# A minibinder and its interface with an I36 peptidase inhibitor

The starting design was a 73-residue minibinder that lay against the strands and loops of its target, a family I36 peptidase inhibitor from Streptosporangiaceae.

Target sequence: MHPRKAITALTLACAMVATPAASASAAASASASAKPNLRACYDGKCKFTFTRGVNFRISSRYYGFSRVYVSKEYMGGMFNQDMVVVRAPGMTSSLGEGARGEFRYGKKRTLNFRVLSITDRGATIRFEG

Starting binder sequence: MILRRMKHNGKPMFNILMDRDDLKDPKAEKFLKELRELLEVDQEITSFSPIPEEKVEEIKKLAEKYGFEVEEV

Structure prediction before any mutation:
């Protein structure tokens, strides 16, 4: 199925393109993306602001899982506010502004994180390893 | 499972943490389903922060019903 979901699919659609690594043109800097530097999160220590859901790889040797997802979602019920949701396999944490969370897989390192701010447009989170 | 006391905006608040071993317990799925109903959340959330102090006793009773020991820190 071709995801017309424009999403990265649009990029992949371009790429369908497209291609070989012929991206040395000036447009390449725009397509190299203004995304936060999520590679810095591999050791579990990073800080970034996001406006759309993101995910990144993390050291499974250290933490026991290899990918973390972060999004902002409205949480109803008793919370009734935007929350940052952090996901790893089998674990999902819902955090208000200023709250901290942690994920622990058995005897691996605990991954710690804290939501620094939540705004209408996005949120800032710090992973502290 | 751990119930961690914290302050959030000057109010006492709580963090509920189930680690991977808690989540492997056969009773965890039903406990979490009832916990989410208590909190009126329909997403599959396994850790909640912050929880207001007035909900803590209900959550402890629910954990005890399903045989989870609650460690307060």
């Amino acid at each position: 199925m071709h995801p017309r979901k424009a999403i990265t699919a649009l990029t992949l659609a371009c790429a369908m393109v497209a291609t070989p690594a012929a991206s040395a043109s000036a447009a390449a800097s725009a397509s190299a993306s203004a995304k936060p530097n999520l590679r810095a999160c591999y050791d579990g220590k990073c800080k970034f602001t996001f406006t759309r859901g993101v995910n990144f790889r993390i050291s499974s040797r250290y933490y026991g899982f290899s990918r973390v997802y972060v999004s902002k979602e409205y949480m109803g019920g008793m919370f009734n506010q935007d929350m940052v949701v952090v996901r790893a396999p089998g674990m999902t944490s819902s955090l208000g502004e200023g709250a901290r969370g942690e994920f622990r897989y058995g005897k691996k390192r605990t991954l710690n994180f804290r939501v620094l701010s939540i705004t209408d447009r996005g949120a800032t989170i710090r992973f502290e390893g | 499972m751990i119930l961690r006391r914290m302050k959030h905006n000057g109010k006492p608040m709580f963090n509920i943490l189930m680690d991977r071993d808690d989540l492997k317990d056969p009773k965890a799925e039903k406990f979490l389903k009832e916990l989410r109903e208590l909190l009126e959340v329909d997403q599959e959330i396994t850790s909640f922060s912050p929880i207001p102090e007035e909900k803590v006793e209900e959550i402890k009773k629910l954990a005890e019903k399903y045989g989870f020991e609650v460690e307060e820190v």

A long binder loop ran alongside a target strand, with T46, S47 and S49 making backbone hydrogen bonds to the target's stretch from T92 to G96. Nearby, binder residues L39, V41, I45, F48, I51 and P52 gathered around a hydrophobic patch formed by the target's M75, M78 and F79. The binder's first two strands faced a more polar surface that included target R100 and E102, and binder R20 met the target loop carrying R104 and Y105.

All structures and effects on binding described here came from computation, not experiment. Each step was compared with the parent sequence, meaning the best design up to that point.

## Around the rim of the interface

The first step, R20A in the binder's first helix, was predicted to be neutral. Arginine had made a backbone hydrogen bond with target R104 and rested against target Y105, and alanine did both as well. A bond between backbones does not require a long side chain, which may explain the tolerance. Binder H8 lost its contact with target G98, and the parent sequence stayed as it was.

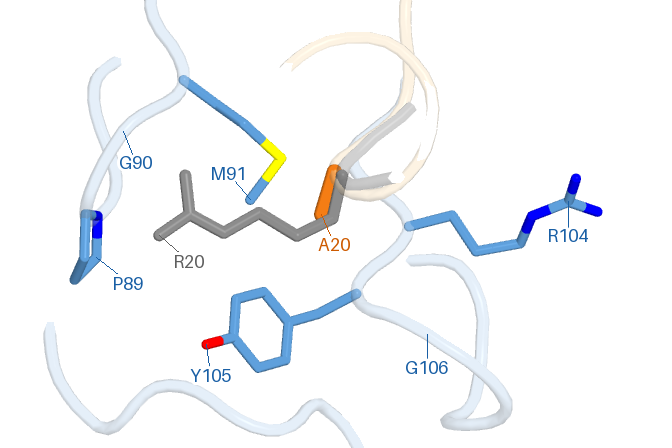
R20A beside target P89, G90, M91, R104, Y105 and G106, with the old side chain in gray, the new one in orange and target residues in blue. In every panel, a dashed line is a polar contact in that particular model; the text counts only contacts that most of the models share.

M6I, in the binder's first strand, also had a neutral predicted effect. Methionine had touched target A99, whereas the shorter, branched isoleucine found no lasting partner. That small contact apparently contributed little in this setting, and methionine was retained.

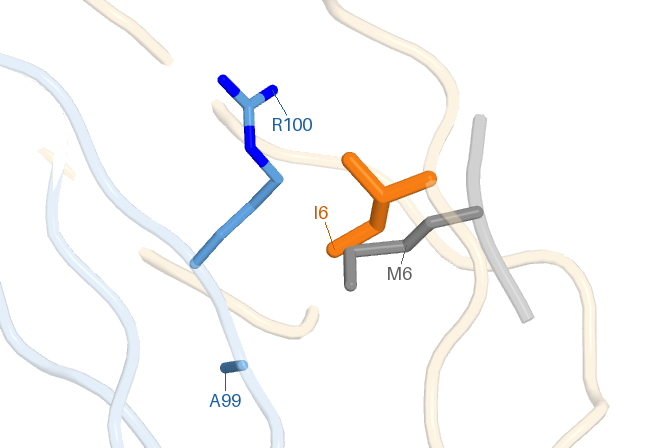
M6I with target A99 and R100.

On the same strand, R4Q was predicted to be deleterious. Arginine had formed a salt bridge with target E102, although it also lay near the like charge of target R100. With glutamine, the binder could not be placed reliably on the target, so no new contacts could be described. One plausible reading was that this position benefited from a charged partner, and a neutral amide could form a salt bridge with neither neighbor. The mutation was dropped.

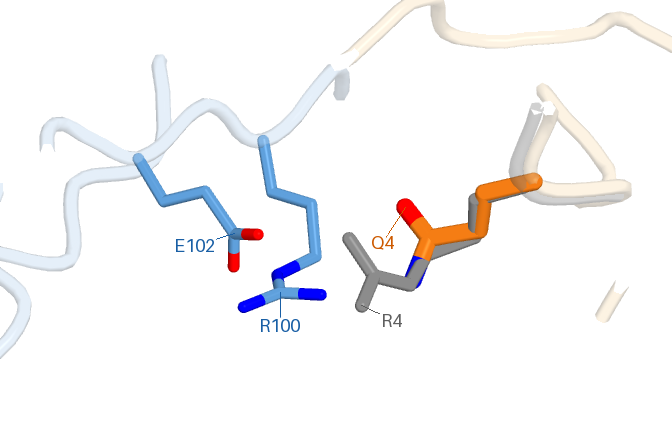
R4Q near target R100 and E102, with the variant laid onto the parent's pose.

## The long loop and the hydrophobic patch

The prediction for I51T, in the binder's long loop, was neutral. Isoleucine had leaned on target F79, and the smaller, more polar threonine made no persistent contact. Elsewhere, binder M13 gained a contact with target A99, binder L39 and I45 lost theirs with target M78 and T92, and binder R4 no longer sat close to target R100. These shifts may have offset one another. The parent sequence kept I51.

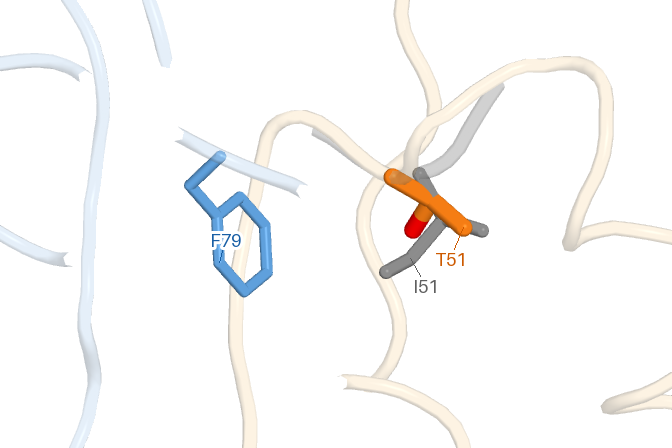
I51T next to target F79.

One position earlier, P50F was predicted to be strongly beneficial. Proline had only grazed target F79, G96 and A99, while phenylalanine packed against all of them. Its large aromatic ring probably filled space that proline had left open, burying more nonpolar surface. Removing proline's constraint on the backbone may also have let the loop settle: binder S49 gained a hydrogen bond to the backbone of target S94 and a contact with target L95, while giving up its backbone pairing with target G96. P50F was carried forward.

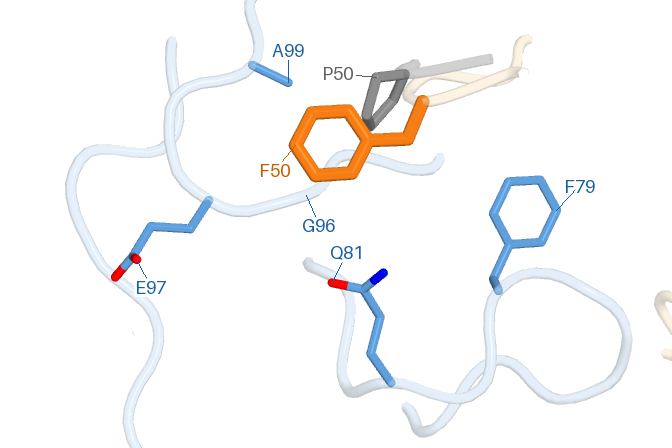
P50F among target F79, Q81, G96, E97 and A99.

## The target strand at T92 and the neighboring charged face

T46K, in the same binder loop, was predicted to be strongly deleterious. Threonine had paired its backbone with that of target T92 and had also hydrogen-bonded to that backbone, presumably through its hydroxyl. The lysine variant had no dependable binding arrangement. A long, flexible side chain cannot place a polar group as close to its own main chain as threonine does, which may have undermined the pairing. T46 stayed.

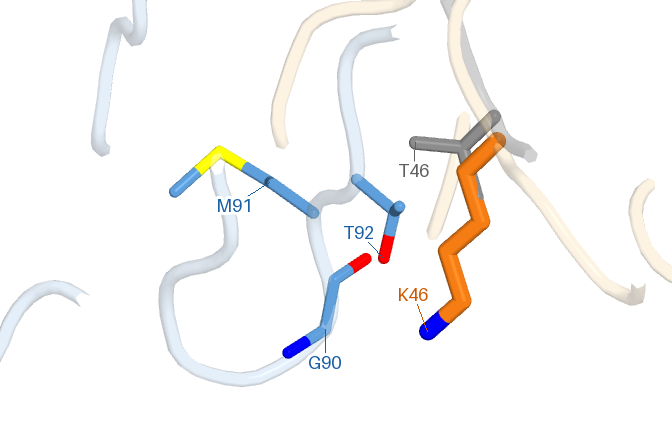
T46K near target G90, M91 and T92, with the variant superimposed on the parent's pose.

The next step combined L17K, in the binder's second strand, with R20K, and the pair was predicted to be deleterious. K17 kept leucine's contact with target E102 and added a salt bridge to it. K20 still touched target Y105 but lost the hydrogen bonds that arginine made in this parent, to Y105 and to the backbone of target R104. Binder R4 also lost its bridge to E102, and binder N15 and E40 lost hydrogen bonds to the target backbone at R100 and G77. The new salt bridge may have merely displaced an existing one, although the cost could not be assigned to either mutation. Neither was kept.

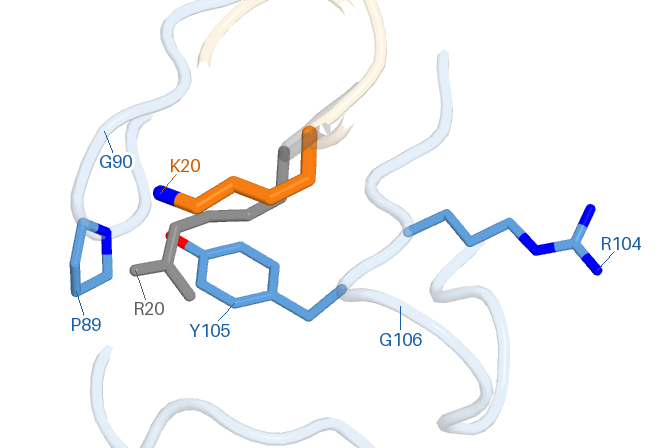
R20K with target P89, G90, R104, Y105 and G106.

Back in the long loop, T46L was predicted to be highly deleterious. Threonine's hydrogen bonds to target T92 gave way to a complex too uncertain to interpret. Leucine is uncharged, so lysine's charge was unlikely to be the whole explanation for the earlier result. Both replacements lacked the hydroxyl and were bulkier than threonine. The parent sequence was unchanged.

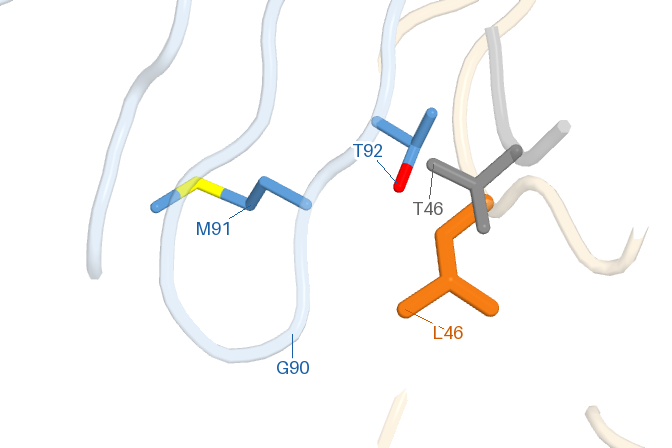
T46L beside target G90, M91 and T92.

A strongly deleterious prediction also followed T46Q, which was discarded. Glutamine can donate and accept hydrogen bonds, yet this variant too lacked a well-defined position on the target. Taken together, the substitutions suggested that the contact with target T92 depended on geometry as well as polarity. Threonine holds its hydroxyl near the backbone, and its branch at the beta carbon favors the extended shape used in strand pairing.

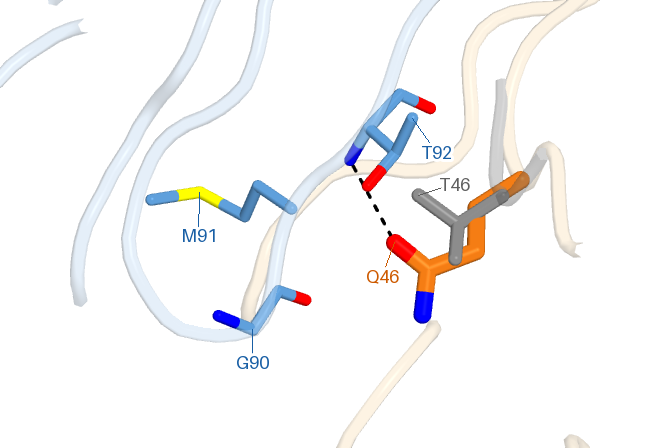
T46Q beside target G90, M91 and T92.

At the adjacent binder position, S47T was predicted to be strongly deleterious. Serine had made backbone hydrogen bonds with target T92 and S94 while sitting against target S93. Threonine preserves the hydroxyl and adds only a methyl group, but no trustworthy placement of the binder emerged. The extra bulk may not have fitted where the chains ran so close together, a reminder that a substitution is only conservative if its surroundings allow it. Serine remained.

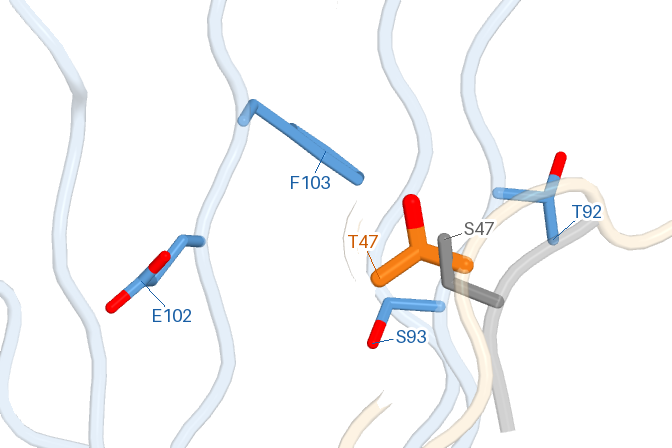
S47T with target T92, S93, E102 and F103.

## Around target R100, E102 and R104

R4E and D19E, made together in the binder's first strand and the loop after its second, were predicted to be neutral. Reversing the charge at position 4 changed its partner: arginine had bridged to target E102, and glutamate instead packed against target R100 and formed a salt bridge with it. At position 19, aspartate's contact with target R104 became a salt bridge with the longer glutamate, which also came near the like charge of target E102. Binder F50 gained a contact with target Q81, while binder N15 lost its hydrogen bond to the backbone of target R100. Gains and losses appeared to balance on this surface of alternating charges, and the pair was not adopted.

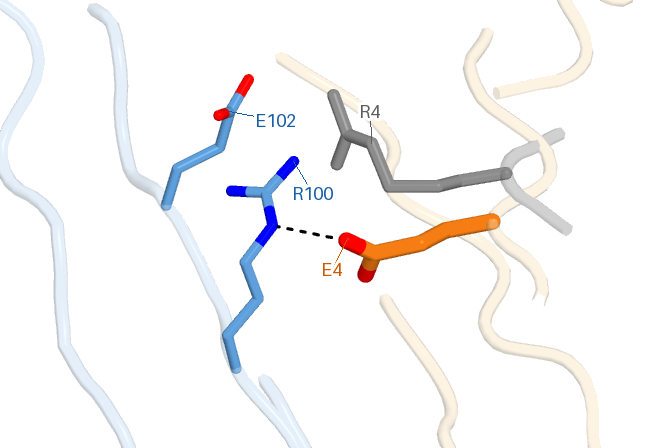
R4E with target R100 and E102.

I2K, near the beginning of the binder's first strand, was predicted to be strongly beneficial. Isoleucine had made no sustained contact with the target, whereas lysine formed a salt bridge with target E102. Binder M6 also picked up a contact with target A99, as did binder F50 with target Q81. The likely advantage was that an unused position acquired a complementary charge while binder R4 kept its own bridge to E102. I2K joined P50F in the parent sequence.

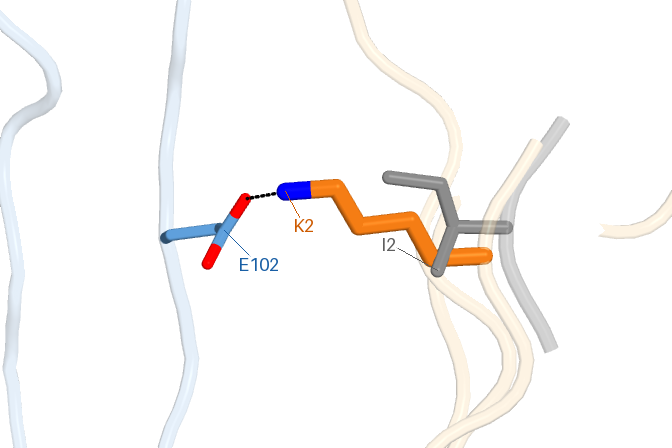
I2K and target E102.

## Across the binder's loops and strands

Pairing S49D with F50P was predicted to be severely deleterious. In the parent, serine had hydrogen-bonded to the target backbone at S94 and G96 and touched target L95, while phenylalanine lay against target F79, Q81 and G96. The variant's placement was too uncertain to show what survived. Restoring proline undid an earlier gain and probably contributed. Aspartate may also have been a poor substitute, since its charged side chain cannot donate a hydrogen bond to a backbone carbonyl, but its effect was not isolated. Both mutations were set aside.

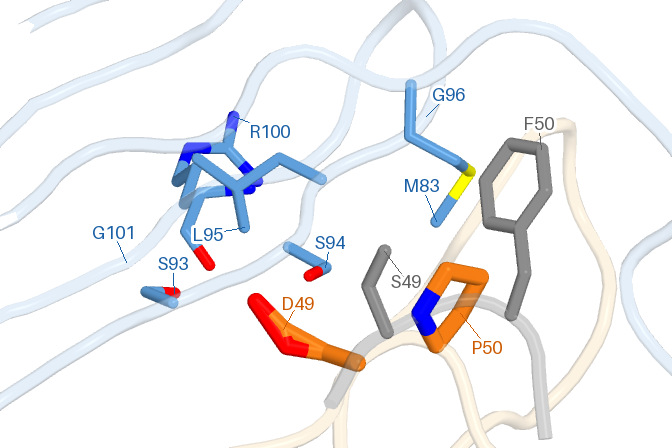
S49D and F50P with target M83, S93, S94, L95, G96, R100 and G101.

For K2T with L17H, the prediction was again strongly deleterious. The short, uncharged threonine lost lysine's salt bridge to target E102 and found no other steady contact. Histidine rested against E102 much as leucine had. The missing bridge was the most visible explanation and agreed with the result for I2K, though a cost from histidine could not be excluded. The parent sequence stood.

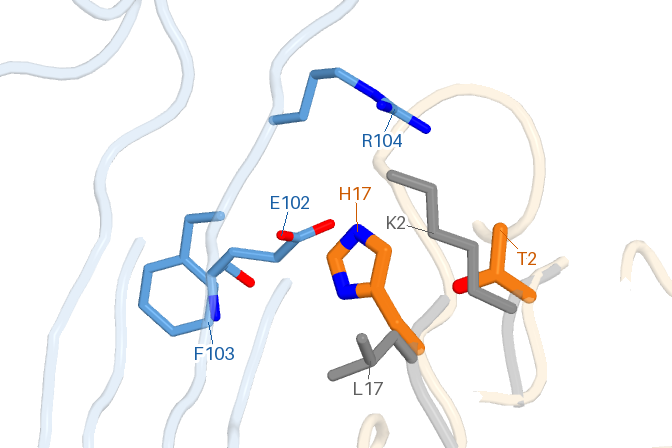
L17H and K2T near target E102, F103 and R104.

The binder loop mutations D19T and I45V were together predicted to be highly deleterious. In this parent, D19 had both packed against target R104 and formed a salt bridge with it, and I45 had nestled among target M75, T92 and S94. The variant gave no reliable picture of the complex. Threonine removed a charge and valine shortened a hydrophobic side chain, so either or both could have been responsible. Neither was carried forward.

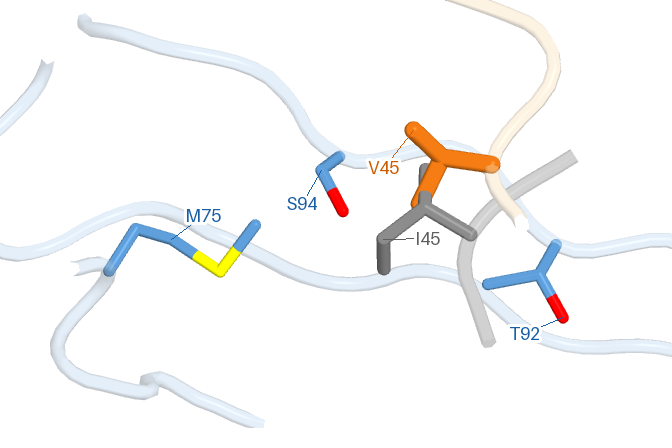
I45V among target M75, T92 and S94.

In the binder's second strand, N15Q plus L17K was predicted to be strongly deleterious. Glutamine preserved asparagine's hydrogen bond to the backbone of target R100, and K17 again added a salt bridge to its contact with target E102. Binder K2, however, lost its own bridge to E102. Both variants containing L17K had thus gained a bridge while losing an established one, suggesting competition for the same carboxylate, although L17K was never tried alone. The pair was rejected.

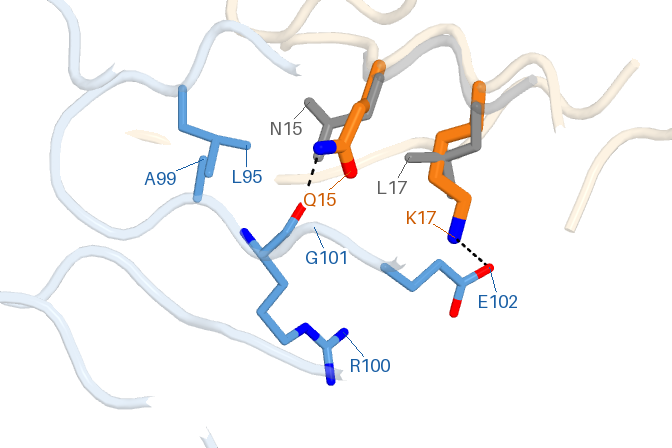
L17K and N15Q with target L95, A99, R100, G101 and E102.

L17I together with R20A was predicted to be beneficial. Isoleucine lay against target E102 as leucine had, and alanine retained arginine's backbone hydrogen bond with target R104 and its contact with target Y105. The contacts therefore did not explain the gain. Isoleucine's preference for strands may have helped, but R20A had been neutral only in an earlier parent, so neither mutation could take sole credit. Both entered the parent sequence.

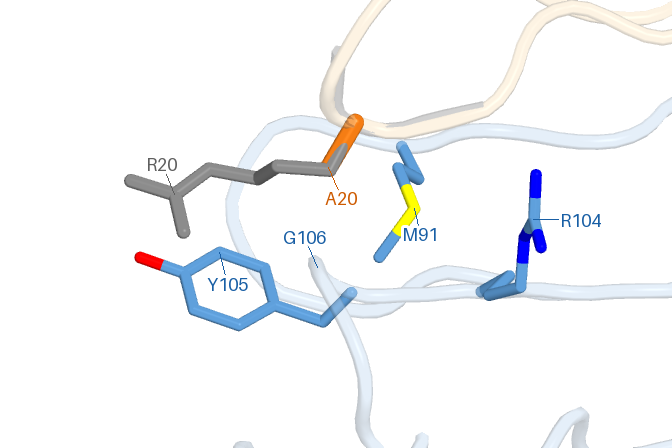
R20A with target M91, R104, Y105 and G106.

## The interface as a whole

The best design overall carried I2K, L17I, R20A and P50F. Together these mutations were predicted to be strongly beneficial relative to the starting design, and the interface was modelled with confidence.

Final binder sequence: MKLRRMKHNGKPMFNIIMDADDLKDPKAEKFLKELRELLEVDQEITSFSFIPEEKVEEIKKLAEKYGFEVEEV

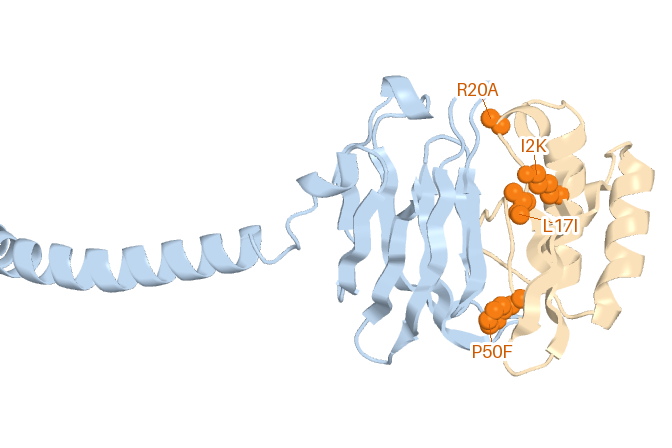
The whole final complex, with the target in pale blue, the binder in pale orange and side chains that differ from the start as orange spheres.

The predictions favored a binder loop that paired closely with the target backbone from T92 to G96, using small hydroxyl-bearing residues: threonine at 46, serine at 47 and, on less direct evidence, serine at 49. Beside them, they favored a large aromatic side chain at 50 against target F79. Binder L39, V41 and I45 supplied further nonpolar cover for the target's M75, M78 and F79 patch, though their individual importance was not established.

On the charged face, the preferred arrangement placed lysine at binder position 2 and arginine at 4 against target E102, with an acidic residue at 19 toward target R104. Glutamate at 4 was tolerated alongside D19E, pairing with target R100 instead. The best combination had nonpolar isoleucine at 17 and alanine at 20, where the backbone made the hydrogen bond. Positions 6 and 51 each accepted the substitution tried.

The predictions argued against larger side chains at binder positions 46 and 47, proline at 50 and glutamine at 4. They also disfavored combinations that removed the charge at 2, paired a neutral residue at 19 with a shorter one at 45, or put lysine at 17, where a new salt bridge to target E102 appeared to come at the expense of one already there.